# Exercises in nanobody design against a EutP/PduV protein

The target is a Streptococcus protein of the EutP/PduV family, which is associated with bacterial microcompartments. The site considered here spans helices, a loop and a short strand, and mixes charged side chains with hydrophobic ones.

Target sequence: MRKRLLLIGPSDEENIKLLYFLENNTSLHIRPSIMYYDKTILFPSTYLRSPWMKKHLIAMQQNANCVLMLASCKSQRGIYSPNFAKAFRVPSIGVILYDETQLEERVSDCKMELINAGVDEIVELNLKNSVECNRFLQKIRLDDKEGSS

Starting binder, a 126-residue nanobody: EVQLVESGGGVVQPGGSLRLSCAASGFTLRTNDMYWYRQAAGIERELIASIFTDGRTWYVDSVKGRFTISRDNSENTMYLQMNSLRAEDTGLYYCAKSKPSGIIRVRGPDNPELVWGQGTLVTVSS

Co-folded model of the target and the binder:
């Protein structure tokens, strides 16, 4: 059994876009709670603003394959404190979803926030670009088959 | 061909200063996010400073207030001014840029998604 990806981020809209991509399913039932899907655990954006729920996040991430941390380039407000990701025991990957409407300054803001948060890697991802999508899936090993059942 | 060449390393006493240069060819510095990394013996390369296309900068806490990243667009060259140097600043210093749509590794042993120079050695010893 493969562990799930833990998905967090400040924007439910962008979190859900990435979720649909990861699960390859746009008919998923979304609730305002922590949701377990086939490949993904979705952490509600409102929980990131709660100190108590951040403690819960730290407790649960150790059972994930990695933590995907979205930064929203459509929102001007960051959410991750400095060194936020240093508490994780599993890899952390900052994800910046971009498209043709993004300003370079806002992408740079997202990079700065994720670097300061201490993520292990940052990926810029256009969900309409199949080459980038395939590279991202291989990096997070969603298509990776384990040697045992 | 994209190339980055670091220079300006040397031996300096604690408390001293050095200015590193990163000469770029094959691309325009102004339109690319640029990075400085350092690597101490036996340790992975670490990101220590960044300058973004909009001119804003970022520094890792251990160098903040002591190091200043800048660029000269007319010379297509990036700089790292290092002041108040400490023994723990000793290491190889690399400049880097991301490939288009690249993955940026903040810390790690291998980062094939960045374009690197060959490094310049800084030694801080009394």
């Amino acid at each position: 059994m493969r562990k799930r990806l833990l998905l967090i981020g400040p924007s439910d809209e962008e979190n859900i876009k990435l979720l649909y991509f990861l699960e390859n399913n746009t008919s998923l039932h979304i609730r305002p709670s922590i949701m377990y899907y086939d490949k993904t655990i979705l952490f509600p954006s409102t929980y990131l603003r709660s100190p108590w729920m951040k403690k819960h996040l730290i407790a649960m991430q150790q059972n994930a394959n990695c933590v995907l941390m979205l930064a929203s380039c459509k929102s001007q407000r960051g959410i991750y404190s400095p060194n936020f990701a240093k508490a994780f025991r599993v890899p952390s990957i900052g994800v910046i979803l971009y498209d043709e409407t993004q300003l370079e300054e806002r992408v740079s803001d997202c990079k700065m926030e994720l670097i300061n948060a201490g993520v292990d890697e940052i990926v810029e991802l256009n969900l309409k670009n199949s080459v980038e999508c395939n590279r991202f899936l291989q990096k997070i090993r969603l298509d990776d088959k384990e040697g045992s059942s | 061909e994209v190339q980055l060449v670091e220079s300006g390393g040397g031996v300096v006493q604690p408390g001293g200063s050095l200015r590193l240069s990163c000469a770029a060819s094959g691309f325009t510095l102004r339109t690319n996010d640029m990075y400085w990394y350092r690597q101490a013996a036996g340790i992975e390369r670490e990101l220590i400073a960044s300058i973004f296309t909009d001119g804003r900068t970022w520094y890792v806490d251990s160098v903040k207030g002591r190091f200043t990243i800048s660029r000269d667009n007319s010379e297509n060259t990036m700089y790292l001014q290092m002041n108040s140097l400490r023994a723990e600043d000793t290491g190889l210093y690399y400049c880097a840029k991301s490939k288009p749509s690249g993955i940026i590794r903040v810390r790690g042993p291998d980062n094939p998604e960045l374009v690197w120079g060959q490094g310049t050695l800084v030694t801080v010893s009394s």

All structures and binding effects here are computed predictions, not experimental findings. Numbering runs sequentially along each chain rather than by an antibody scheme. Every change is made in the binder, and each mutant is compared with the current lead, the best design so far. The first lead is the starting nanobody, which cannot be placed reliably on the target.

## 1. F52Y+R107Y

Problem: With F52Y in CDR2 and R107Y in CDR3, would the binder hold the target more firmly?

Solution: No, it is predicted to hold less firmly. Position 52 gains a hydroxyl, and position 107 trades a positive charge for an aromatic ring. Neither design has a dependable pose, so contacts cannot explain the decline.

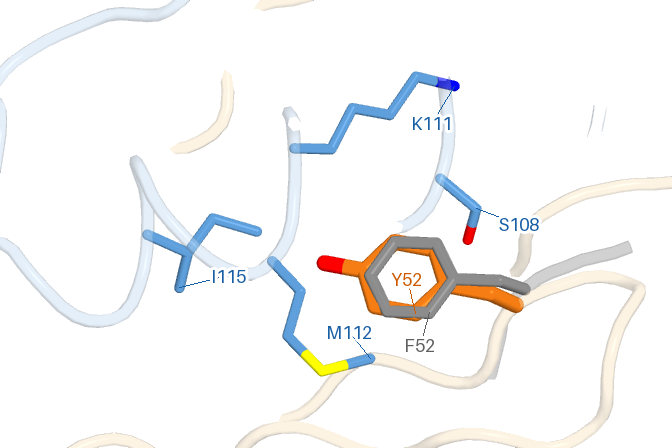
F52Y near target S108, K111, M112 and I115, with the old side chain gray, the new one orange and target residues blue. Dashes in these pictures mark polar contacts in a single prediction; only those that persist from model to model count as bonds in the text.

## 2. F52I

Problem: Which better describes F52I: a stronger binder than the current lead, or a weaker one?

Solution: A weaker one, by prediction. A branched aliphatic side chain replaces the CDR2 ring. Hydrophobicity alone may be insufficient here, though no reliable pose supports that inference.

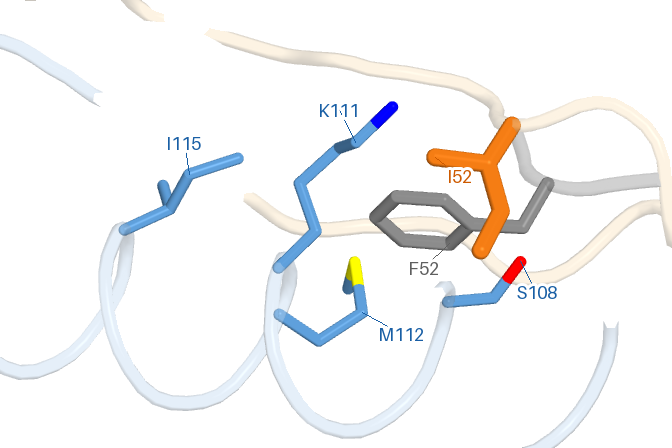
F52I beside target S108, K111, M112 and I115.

## 3. V106H

Problem: Does V106H in CDR3 favour or disfavour binding?

Solution: It disfavours predicted binding. A small hydrophobic side chain becomes a larger, more polar ring. The binder's placement remains too uncertain to read contacts from, and the starting design stays the lead.

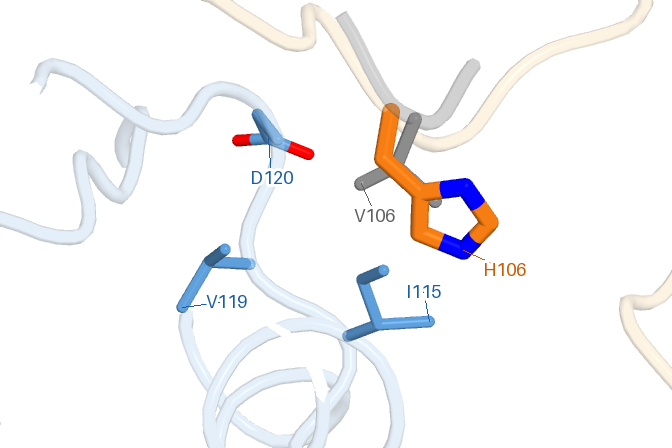
V106H with target I115, V119 and D120.

## 4. I103S

Problem: True or false: I103S in CDR3 would outperform the current lead in binding?

Solution: True, it is predicted to, and it becomes the current lead. A credible pose now appears, with binder S103 hydrogen-bonding to target E121 and resting against E121 and V123. A small hydroxyl plausibly suits this partly acidic strand better than bulky isoleucine does.

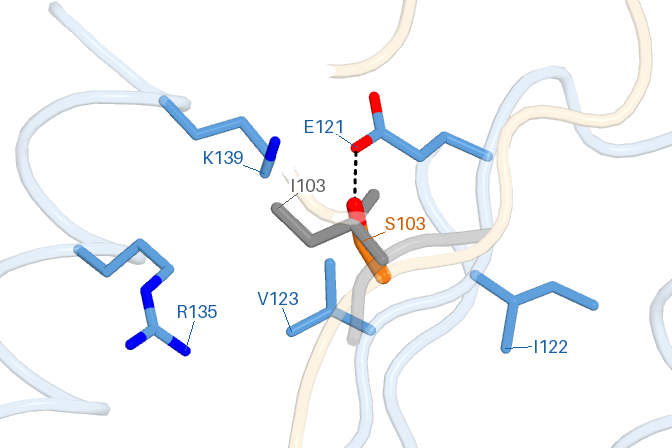
I103S among target E121, I122, V123, R135 and K139.

## 5. T53H+E113Q

Problem: What is the effect of T53H+E113Q on binding?

Solution: Neutral, as computed, so neither change is kept. In CDR2, T53 hydrogen-bonds to target E104, whereas H53 simply lies against it. In CDR3, E113 forms salt bridges with target R135 and K139, whereas Q113 only grazes R135. Binder S103 also loses its packing against target E121. Removing the negative charge of E113 from beside E121 may offset these losses.

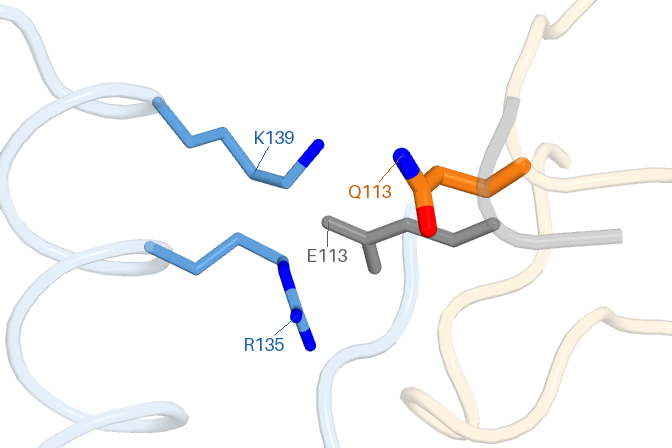
E113Q with target R135 and K139.

## 6. W58I

Problem: With W58I in CDR2, would the binder hold the target more firmly?

Solution: No, the expected hold is about as firm as before, and W58 stays. Tryptophan touches target I115 and hydrogen-bonds to N116. Isoleucine gives up that bond but contacts both M112 and I115, so hydrophobic contact may compensate.

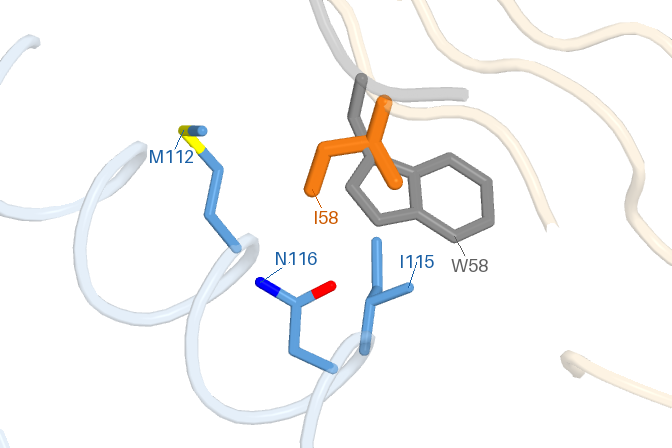
W58I beside target M112, I115 and N116.

## 7. E113A

Problem: Is the E113A mutant a stronger binder than the current lead, or a weaker one?

Solution: It is predicted to be weaker and is set aside. Alanine cannot form the salt bridges to target R135 and K139, and the pose becomes uncertain. Since neutral glutamine is tolerated alongside T53H, this position may need polarity or reach more than charge itself.

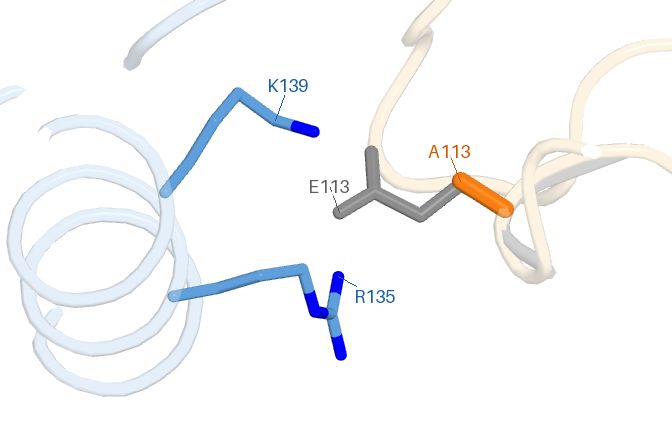
E113A with target R135 and K139.

## 8. D33L

Problem: Does D33L in CDR1 favour or disfavour binding?

Solution: It strongly disfavours predicted binding, so D33 stays. The aspartate forms a salt bridge with target K111, although it also sits near the like-charged E124. With leucine, no dependable pose remains. The pairing with K111 seems to be worth more than any relief from repulsion.

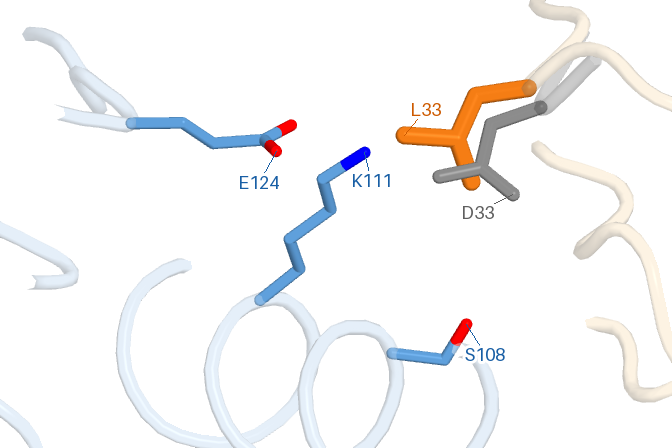
D33L overlaid on the earlier design's pose, with target S108, K111 and E124.

## 9. I104L+E113D

Problem: True or false: I104L+E113D, both in CDR3, would outperform the current lead?

Solution: True, modelled binding improves, and both changes carry forward. Like the isoleucine before it, L104 nestles against target I122 and shares a backbone-to-backbone hydrogen bond with it. The shorter D113 keeps the salt bridge to target K139 and stays near E121, but lets go of R135.

Meanwhile, the backbone of binder P100 gains a hydrogen bond to target R135, and binder S103 gains one to K139. The loop may be settling more comfortably, but neither change can be credited alone.

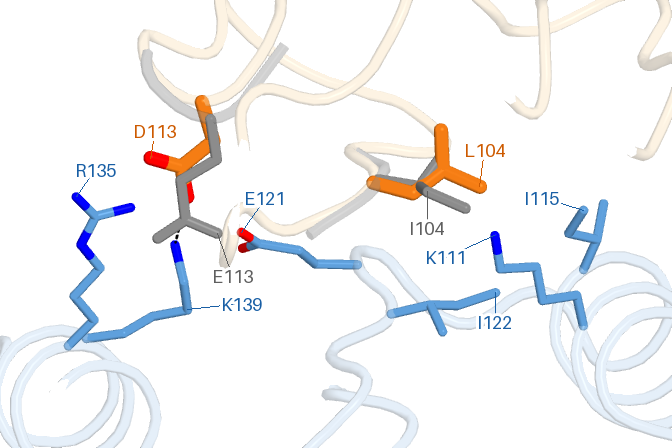
I104L+E113D with target K111, I115, E121, I122, R135 and K139.

## 10. T57F+S101E

Problem: What is the effect of T57F+S101E on binding?

Solution: Negative, and sharply so in the prediction, leaving the lead unchanged. T57 in CDR2 only brushes target M112, while S101 in CDR3 rests against target E132. The mutant cannot be placed reliably. Glutamate may repel E132, or phenylalanine may crowd the interface, and this pair does not separate the two.

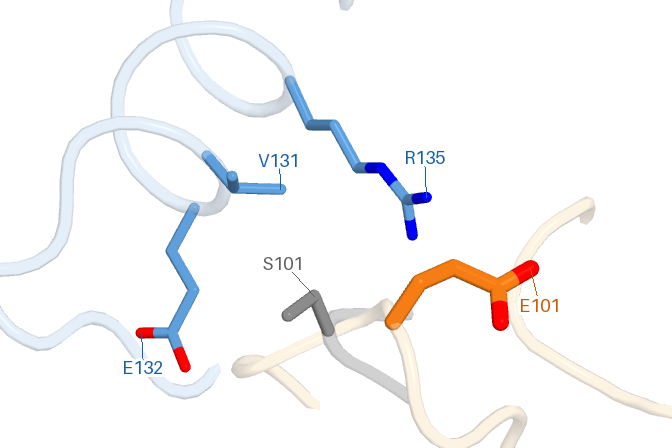
S101E overlaid on the earlier design's pose, with target V131, E132 and R135.

## 11. D54T+R56N

Problem: With D54T+R56N in CDR2, would the binder hold the target more firmly?

Solution: No, the computed hold is far weaker, and the pair is dropped. Binder D54 hydrogen-bonds to target S108, while R56 forms a salt bridge with target D109 and lies against M112. The mutant has no trustworthy pose. Asparagine lacks arginine's charge and reach, and threonine may replace the carboxylate poorly, so either could contribute.

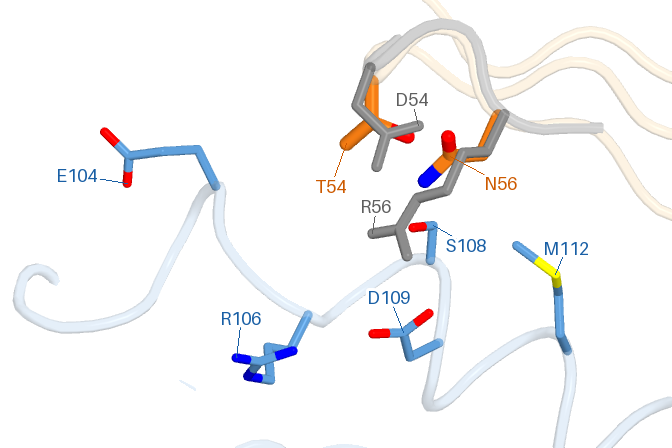
D54T+R56N overlaid on the earlier design's pose, with target E104, R106, S108, D109 and M112.

## 12. V106L

Problem: Which better describes V106L: a stronger binder than the current lead, or a weaker one?

Solution: A stronger one, as modelled, and it takes the lead. Both residues fit against target I115, V119 and I122 and share a backbone hydrogen bond with D120, though leucine here loses valine's packing against D120. The longer side chain may fill this hydrophobic patch better. Such a patch could also explain the decline with polar histidine.

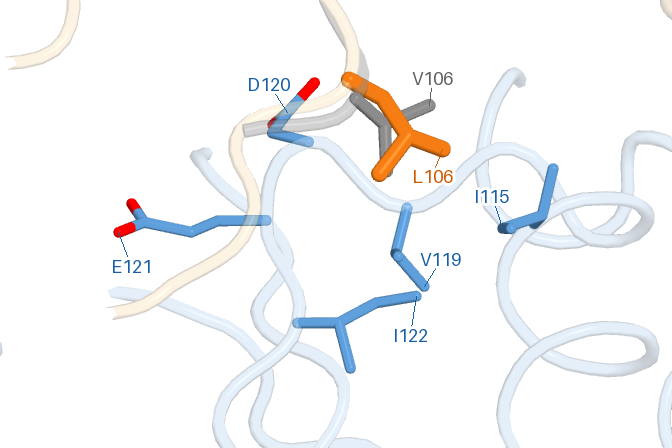
V106L among target I115, V119, D120, E121 and I122.

## 13. P112R

Problem: Does P112R in CDR3 favour or disfavour binding?

Solution: It favours predicted binding and is kept. Neither residue makes a lasting contact with the target, although binder S103 regains contact with target V123. Direct contacts do not explain the gain, but removing proline's constraint may let the loop adjust.

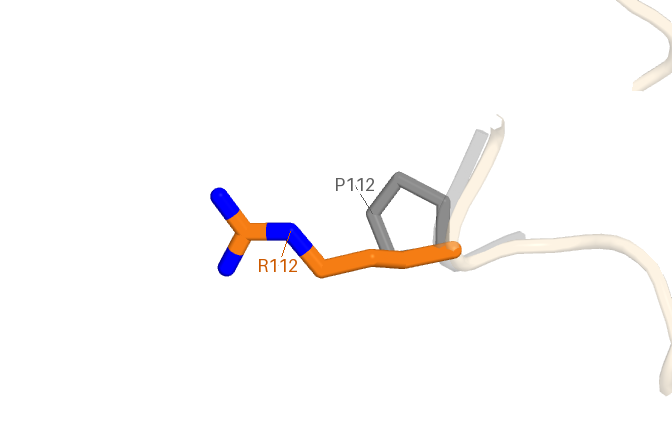
P112R, with no target residue close enough to be drawn.

## 14. S98V+S101G+N111G

Problem: True or false: S98V+S101G+N111G, all in CDR3, would outperform the current lead?

Solution: True, expected binding improves, and all three changes are kept. Positions 98 and 111 have no persistent target contact before or after. G101 loses serine's hydrogen bond and packing with target E132 but keeps its backbone hydrogen bond to R135.

Elsewhere, binder W58 now touches target M112, and binder R105 gains packing and a salt bridge with target E121. This suggests an adjusted loop shape, though no single change is isolated as the cause.

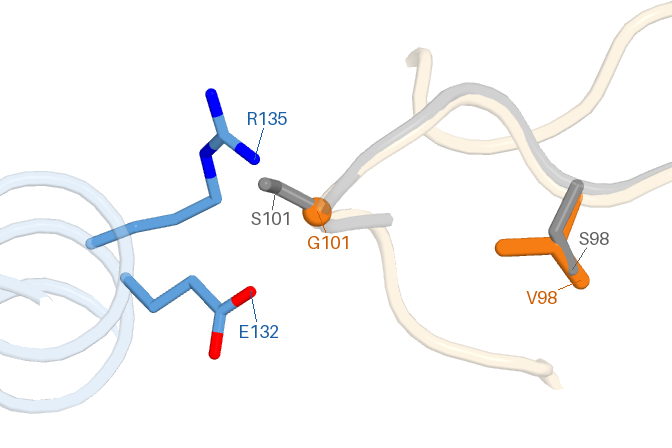
S98V+S101G with target E132 and R135.

## 15. L106G

Problem: What is the effect of L106G on binding?

Solution: Negative, by a large predicted margin, so L106 stays. In the current lead it contacts target I115, V119, D120 and I122. Glycine could in principle keep the backbone bond to D120, yet no reliable pose survives. The likely cause is an empty hydrophobic patch, perhaps together with a floppier loop.

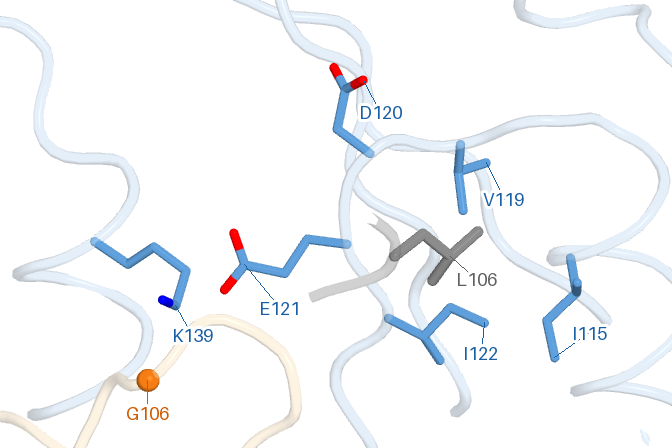
L106G overlaid on the earlier design's pose, with target I115, V119, D120, E121, I122 and K139.

## 16. D33N+R56K

Problem: With D33N+R56K, would the binder hold the target more firmly?

Solution: No, it is predicted to hold far less firmly, and the lead stands. Binder D33 and R56 form salt bridges with target K111 and D109 respectively, and R56 also touches M112. Neither replacement keeps a stable contact. The pose shifts, and binder Y35 and G101 lose their hydrogen bonds to target K111 and R135. Both changes look conservative, but asparagine lacks the charge and lysine lacks arginine's broad guanidinium group. Either difference may matter.

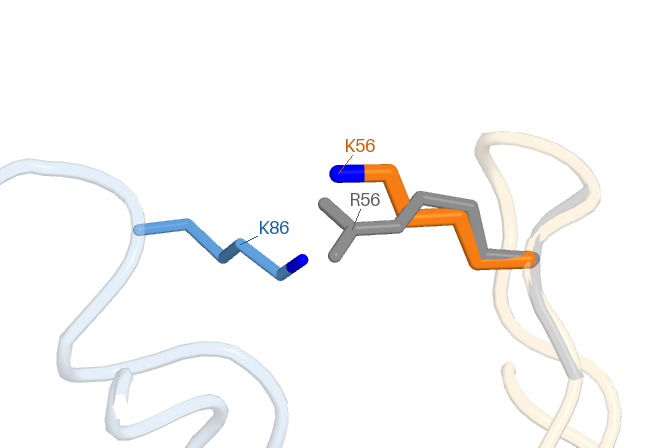
R56K with target K86, the old binder overlaid on the new pose.

## What this target wants from a binder

The best design overall is mutant 14, which carries S98V+S101G+I103S+I104L+V106L+N111G+P112R+E113D, all in CDR3. It is predicted to bind far better than the start, with a confidently modelled interface.

Final sequence: EVQLVESGGGVVQPGGSLRLSCAASGFTLRTNDMYWYRQAAGIERELIASIFTDGRTWYVDSVKGRFTISRDNSENTMYLQMNSLRAEDTGLYYCAKVKPGGSLRLRGPDGRDLVWGQGTLVTVSS

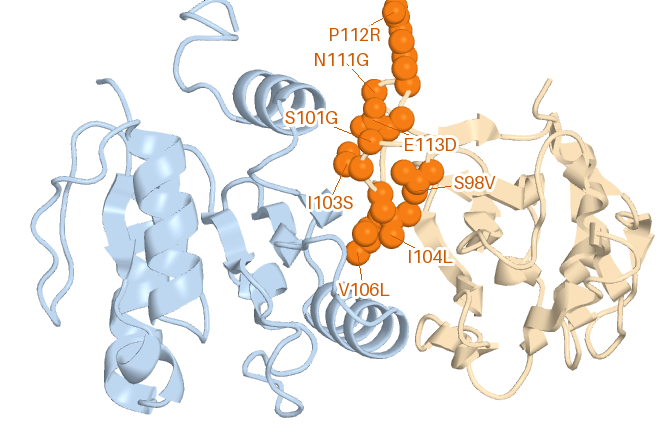
The final complex, with the target pale blue, the binder pale orange and side chains that differ from the start as orange spheres.

The predictions favour a CDR3 that pairs its backbone with target D120 and I122 through binder positions 106 and 104. They prefer a sizeable hydrophobic residue such as leucine at 106 and a small polar one such as serine at 103. Position 113 suits a polar side chain, with aspartate reaching target K139. Binder R105 and R107 pair with target E121 and D120, although neither is tested alone.

Along the target helix, the predictions favour keeping an acid at binder position 33 for K111, and phenylalanine at 52 against S108, K111 and M112. They also favour retaining binder D54 and R56, for target S108 and D109, while position 58 accepts tryptophan or isoleucine.

The changes to avoid, on these predictions, are leucine at 33, isoleucine at 52, glycine or histidine at 106 and alanine at 113. Replacing R56 or placing an acid beside target E132 also looks risky, though that evidence comes only from paired changes.